# A nanobody against TusB

The target is TusB, a subunit of a bacterial sulfurtransferase complex.

Target sequence: MLVLIKSSPDTDEGRRGLKMARDLSADIVFLQDGVYFALSEMIDGFCGTAYATEEDLALRGLRDRVNGVKVVGWEELVDMMADEEKVIGAI

Starting nanobody: DVQLVESGGGVVQPGGSLRLSCVASGYTSSWLLQGWYRQAPGKEREKVAHIRSDGGTKYADSAKGRFTISRDESKNTVYLQMNSLRPEDTAAYYCRAISDDSYSNYWGQGTLVTVSS

Predicted structure:
Amino acid sequence: MLVLIKSSPDTDEGRRGLKMARDLSADIVFLQDGVYFALSEMIDGFCGTAYATEEDLALRGLRDRVNGVKVVGWEELVDMMADEEKVIGAI
Amino acid sequence: DVQLVESGGGVVQPGGSLRLSCVASGYTSSWLLQGWYRQAPGKEREKVAHIRSDGGTKYADSAKGRFTISRDESKNTVYLQMNSLRPEDTAAYYCRAISDDSYSNYWGQGTLVTVSS
Repeated sequence: MLVLIKSSPDTDEGRRGLKMARDLSADIVFLQDGVYFALSEMIDGFCGTAYATEEDLALRGLRDRVNGVKVVGWEELVDMMADEEKVIGAI
Repeated sequence: DVQLVESGGGVVQPGGSLRLSCVASGYTSSWLLQGWYRQAPGKEREKVAHIRSDGGTKYADSAKGRFTISRDESKNTVYLQMNSLRPEDTAAYYCRAISDDSYSNYWGQGTLVTVSS
């Protein structure tokens, strides 16, 4: 199961999306402004795998500042989604 | 509302061919991902093939060399050409699409393929 988060950590939507991924024991993908989660301690203790897209990180100048996430390109992300029957979001 | 409708299923002899079609309707300008999945009786649903918005394709090992996924964007249709069909290909075949703008996940109702003599 993948949960896709496009909303930033300073939004109610982004924070609810992270909580949902935890409650469902899902893997999580940060997209668009959601990649700002990769700069915060908000994903500390997350049991699933957390991903962030390289393209969204690069557009925001964050490529060298991420911690605790796996960086994936667009093609890999789409292939991951194809292998998962349950994809939730983007939130 | 978005709907995916599969067609082209049926009964065919081993070694035969079928072409499945999936027509999408609704308000989506492009697809991030389109794919074909199948579920045989008593088994979990499995990916058969997918095509990305950039045209890249991937196939399950059981489908490689025999099946081809393609699309016609002008008709909002994705196809699965199935050649050299075997009895183990007997399943319900489902179309799937994920929208490019909202990442919403859509499934069709399925079309039955039976491969038997």

The starting design sits against the target helix running from W74 to D83. Its L32, L33 and I98 cover a nonpolar patch around target M81, while H50, R52, K58 and K47 face the helix's acidic side chains. CDR3 reaches the neighbouring strands and loops. Numbering runs sequentially along each chain, with no antibody scheme, and all mutations are in the binder. Every structure and outcome here is a computed prediction, untested by experiment.

## CDR3 and the helix end

Q: What does R45K/R96N/S102H, spanning the framework and CDR3, do?

A: Predicted affinity decreases sharply, and the mutant has no reliable placement. Originally, R45 forms a salt bridge with target E85, S102 pairs backbones with target A90, and R96 hydrogen-bonds to the backbone of target M81, A82 and E84. Arginine suits the exposed carbonyls at a helix end, which asparagine may be too short to reach.

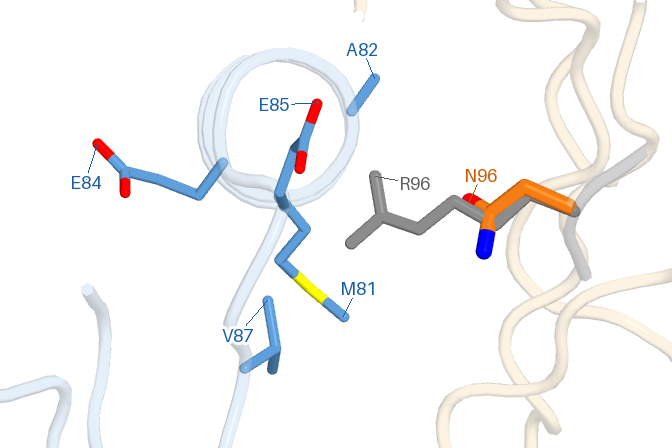
R96N on the earlier pose near target M81, A82 and E84, with the old side chain gray, the new one orange and target residues blue. Here and below, any dashes link polar atoms that lie close in one sampled model; the discussion ignores those that don't recur across predictions.

Q: What about R96V/S102F/S104Y, all in CDR3?

A: This mutant comes out far behind in the prediction and finds no convincing pose. Valine's side chain cannot supply the hydrogen bonds of R96. Aromatic rings might also crowd the target's G89 and A90, which the serines approach.

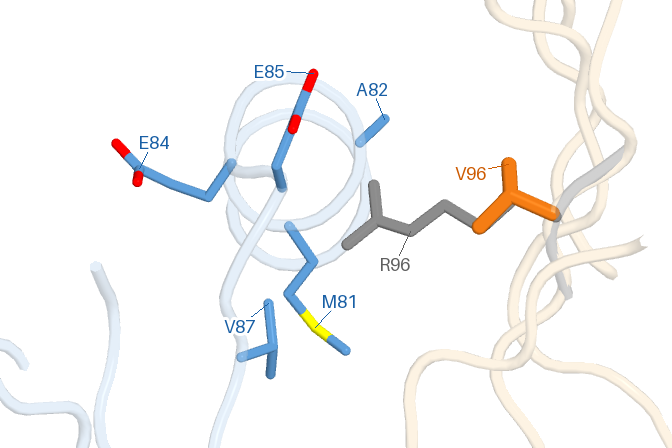
R96V on the earlier pose near target M81, A82 and E84.

Q: How does S53P/R96N/Y103W fare, with changes in CDR2 and CDR3?

A: It is predicted to be very damaging, and its position is uncertain. Besides removing R96, it enlarges a ring that rests on target L4, L31, M81 and A90. Proline also constrains CDR2 where S53 grazes target W74. Any of these could contribute.

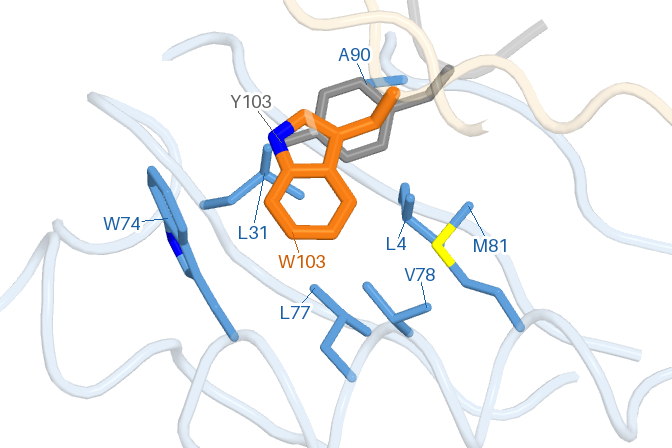
Y103W near target L4, L31, M81 and A90.

## CDR2 and the surrounding contacts

Q: What follows from R52K/R96M/N105Y?

A: The mutant is predicted to bind much more weakly, in a shifted pose. K52 keeps the salt bridge to target D79, and Y105 settles on target M81. However, M96 only brushes M81, and binder Y37 loses its hydrogen bond to the backbone of target A82. Methionine offers length without arginine's hydrogen-bond donors, which may matter here.

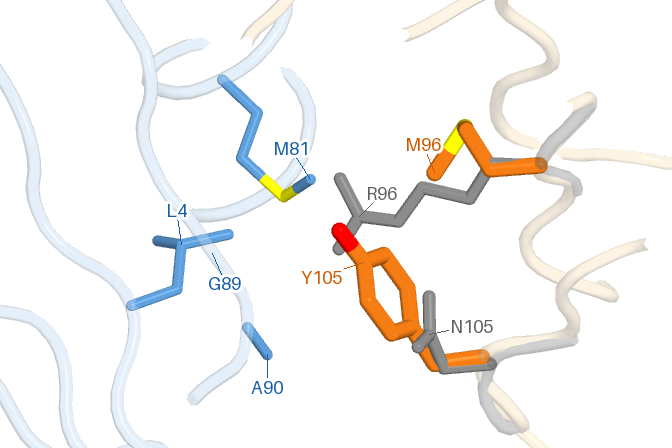
R96M/N105Y near target L4, M81 and A90, with the old binder laid onto the new pose.

Q: And R45P/R52I/S102I?

A: Predicted affinity falls steeply, with no dependable pose. The salt bridges from R45 to target E85 and from R52 to target D79 become impossible, and proline may distort the framework strand. Keeping R96 is evidently no guarantee.

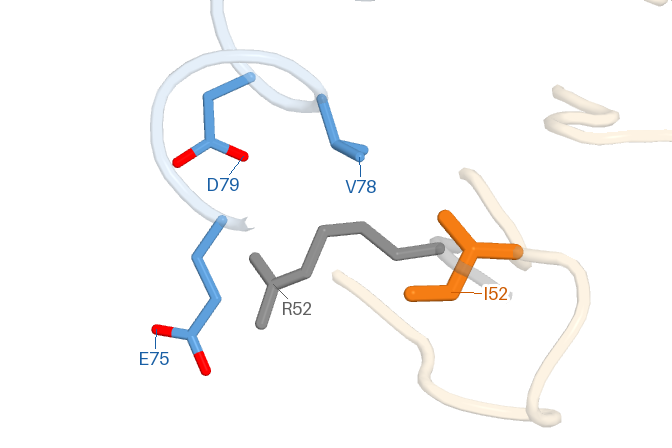
R52I near target E75, V78 and D79.

Q: How does R52Y/R96T/Y103F compare?

A: It lands far behind in the prediction. Y52 lies along the target helix and hydrogen-bonds to D79, while F103 still touches target L31 and M81. But T96 makes no lasting contact, and binder L32 and L33 come off M81. The new contacts seem unable to offset losses around the helix end.

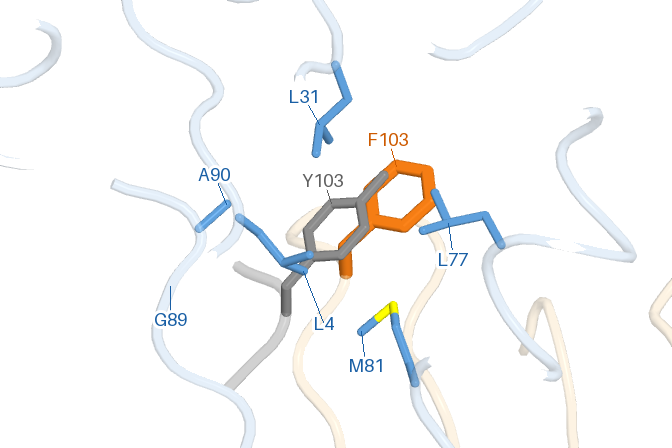
Y103F near target L4, L31 and M81.

Q: What happens with K47D/R52I/Y103R?

A: The combination is predicted to be severely damaging and yields no trustworthy placement. Framework K47 pairs with target D83, so aspartate would swap attraction for repulsion. R103 would bring a charge onto the target's nonpolar L4, L31 and M81.

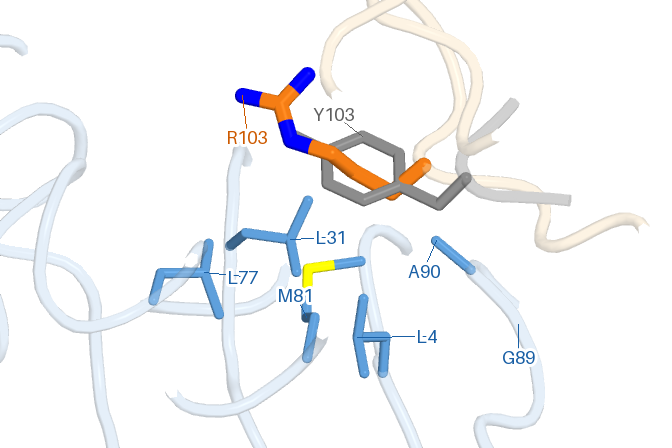
Y103R near target L4, L31 and M81.

Q: Where does R45I/R52K/S53E stand?

A: It is predicted to bind far more weakly. K52 still pairs with target D79, but I45 can only rest against target E85, and E53 finds no steady partner. Binder L33 also leaves target M81. Losing positive charge and adding negative charge may suit this acidic surface poorly, though the contacts only partly explain so large a drop.

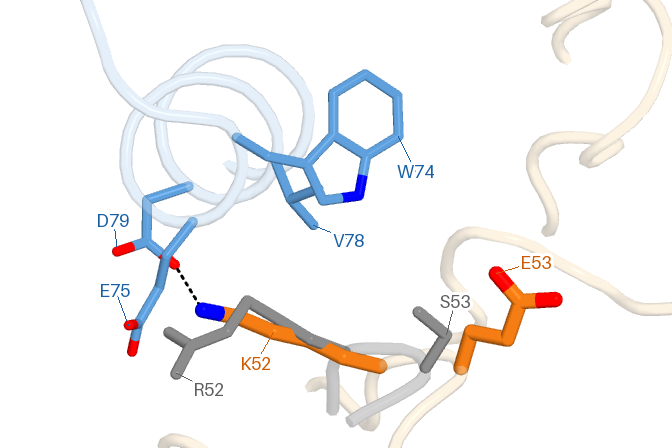
R52K/S53E near target W74, E75, V78 and D79.

Q: What of L32A/R52S/N105D, with a mutation in each CDR?

A: This mutant comes out ahead in the prediction and becomes the working design. A32 keeps only the contact with target W74. S52 gives up the salt bridge to target D79, but hydrogen-bonds to E75 and still touches V78. D105 turns a glancing contact into packing and a hydrogen bond to the backbone of target V87.

Nearby, binder S53 gains a hydrogen bond to target W74 and I98 reaches target V87, although R96 loses its bond to target A82. Smaller side chains may let the loops seat better, but no mutation can be credited alone.

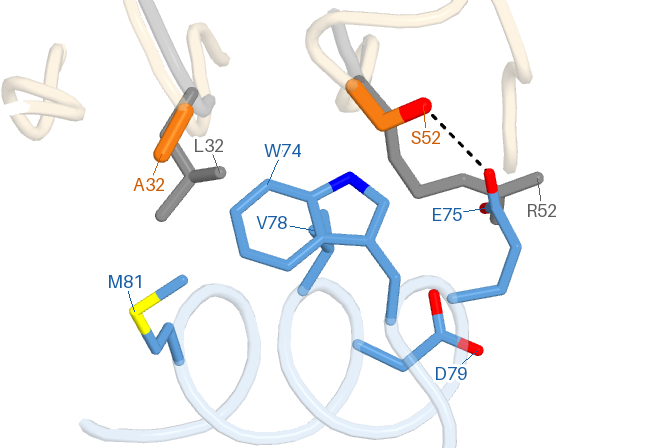
L32A/R52S near target W74, E75, V78 and M81.

## Across the helix and strands

Q: On this working design, what does S53Q/Y103D/D105G do?

A: Predicted affinity decreases greatly, and no clear pose emerges. The mutant replaces the side chains that hydrogen-bond to target W74 and V87. It also puts aspartate where Y103 covers target L4, L31, W74 and M81, probably a costly place to bury a charge.

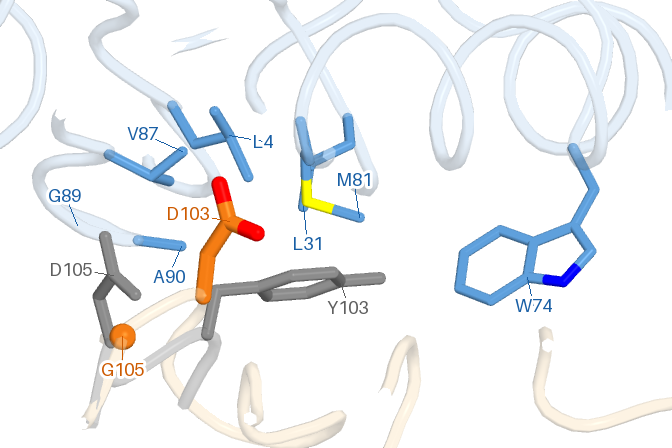
Y103D/D105G on the earlier pose near target L4, L31, M81 and V87.

Q: How about R45K/H50L/R96D?

A: It is predicted to be highly damaging, with no settled placement. R45 now only skims target E85, so the other mutations are likelier causes. Leucine cannot keep the hydrogen bond from H50 to target D79, and D96 would point negative charge toward the target's backbone carbonyls.

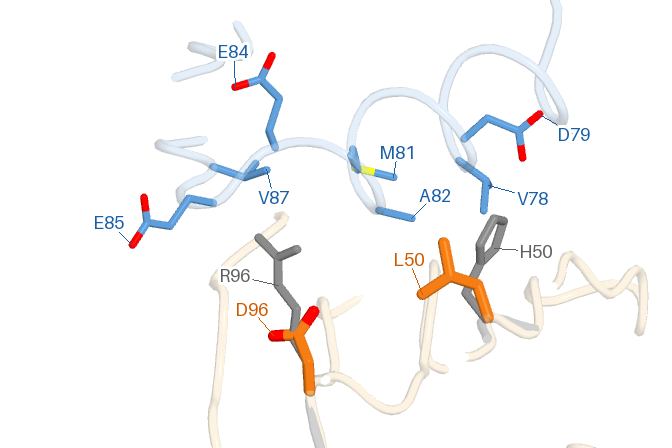
R96D/H50L on the earlier pose near target D79, M81 and E84.

Q: What comes of K47H/S52F/I98A?

A: Much weaker binding is predicted, and the pose is unresolved. Mostly neutral histidine is a poor substitute in the salt bridge to target D83, and phenylalanine cannot keep the hydrogen bond from S52 to target E75. Alanine would probably leave a gap where I98 touches target M81 and V87.

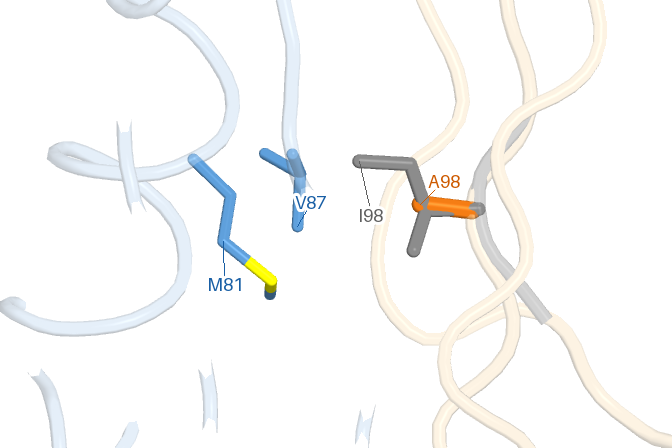
I98A on the earlier pose near target M81 and V87.

Q: What does G56R/D100E/Y103F bring to CDR2 and CDR3?

A: It is predicted to bind more tightly and becomes the working design. G56 has no steady contact, whereas R56 forms salt bridges with target E75 and D79 and hydrogen-bonds to the E75 backbone. E100 just reaches target W74. F103 keeps the tyrosine's packing partners, so the hydroxyl appears dispensable. R56 is the most plausible source of the gain, though it is never tried alone.

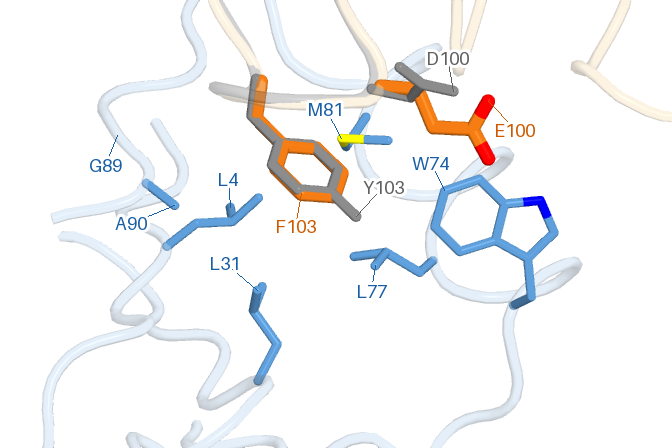
Y103F/D100E near target L4, L31, W74 and M81.

## CDR3 along the strand edge

Q: From here, how does E100Y/S102V/D105H fare?

A: It falls well behind in the prediction and cannot be placed reliably. Histidine may not reproduce the hydrogen bond from D105 to target V87. The bond from S102 to target A90 uses the backbone, but branched valine could disturb the loop's shape. E100 has little contact to lose.

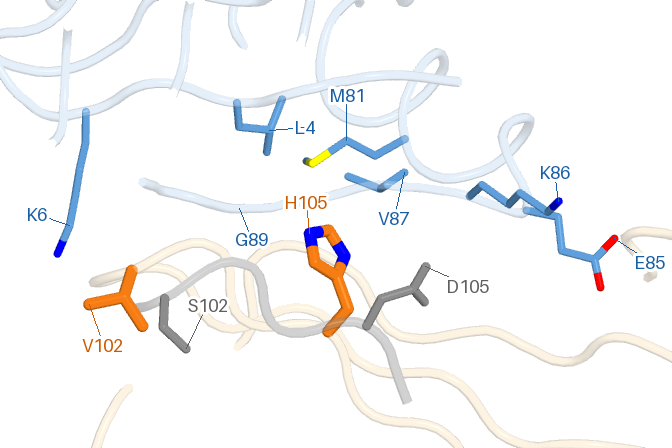
D105H/S102V near target K86, V87 and G89.

Q: And E100P/F103G/D105T?

A: Predicted affinity drops heavily, leaving the pose in doubt. Glycine removes the ring covering target L4, L31, W74 and M81. Threonine replaces the carboxylate beside target V87, and proline may reshape CDR3.

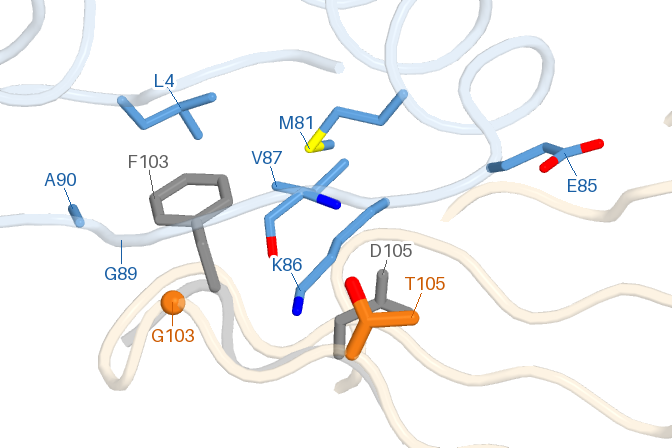
F103G/D105T on the earlier pose near target L4, M81 and V87.

Q: What is the effect of D54Y/R96Q/I98L?

A: The set is predicted to be strongly damaging and gives no credible pose. Replacing D54 should relieve repulsion from target E75. However, neutral glutamine may not hold the backbone of target M81 and E84 as R96 does, and leucine changes the shape presented to target M81 and V87.

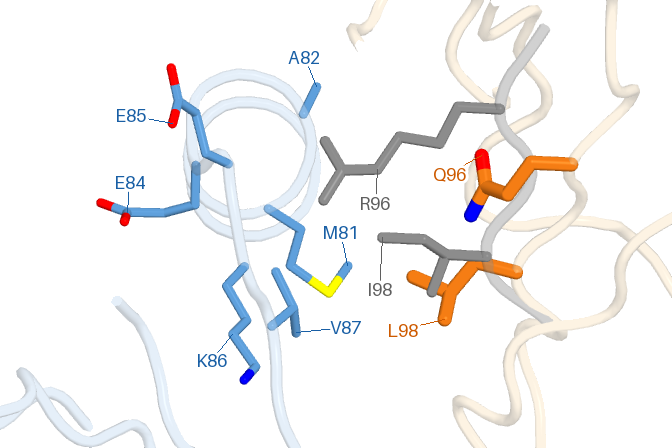
R96Q/I98L near target M81, E84 and V87.

## The whole interface

The best design carries L32A/R52S/N105D and G56R/D100E/Y103F. It comes out far ahead of the start in the prediction, with a confidently modelled interface.

Final nanobody: DVQLVESGGGVVQPGGSLRLSCVASGYTSSWALQGWYRQAPGKEREKVAHISSDGRTKYADSAKGRFTISRDESKNTVYLQMNSLRPEDTAAYYCRAISEDSFSDYWGQGTLVTVSS

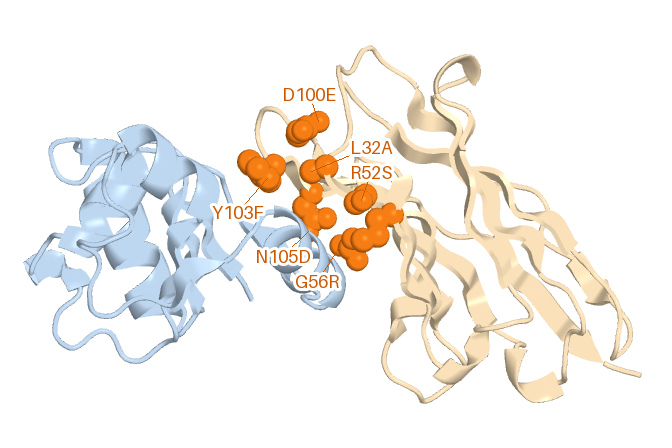
The final complex, with the target pale blue, the binder pale orange and side chains that differ from the start as orange spheres.

The predictions favor a binder that covers the target's nonpolar patch around M81 with L33, I98 and a tyrosine or phenylalanine ring at 103. They favor positive side chains at binder 47, 56 and 58 and a hydrogen-bonding H50 against target E75, D79 and D83. Binder R96 and Y37 hold the backbone at the helix end, while S102 and D105 bond to the backbone of target A90 and V87. Small residues fit at binder 32, 52 and 53.

The predictions disfavor replacing R96, enlarging S102, and putting a charge or glycine at 103. Every mutant that does so falls far behind, although each also carries other mutations, so these remain inferences.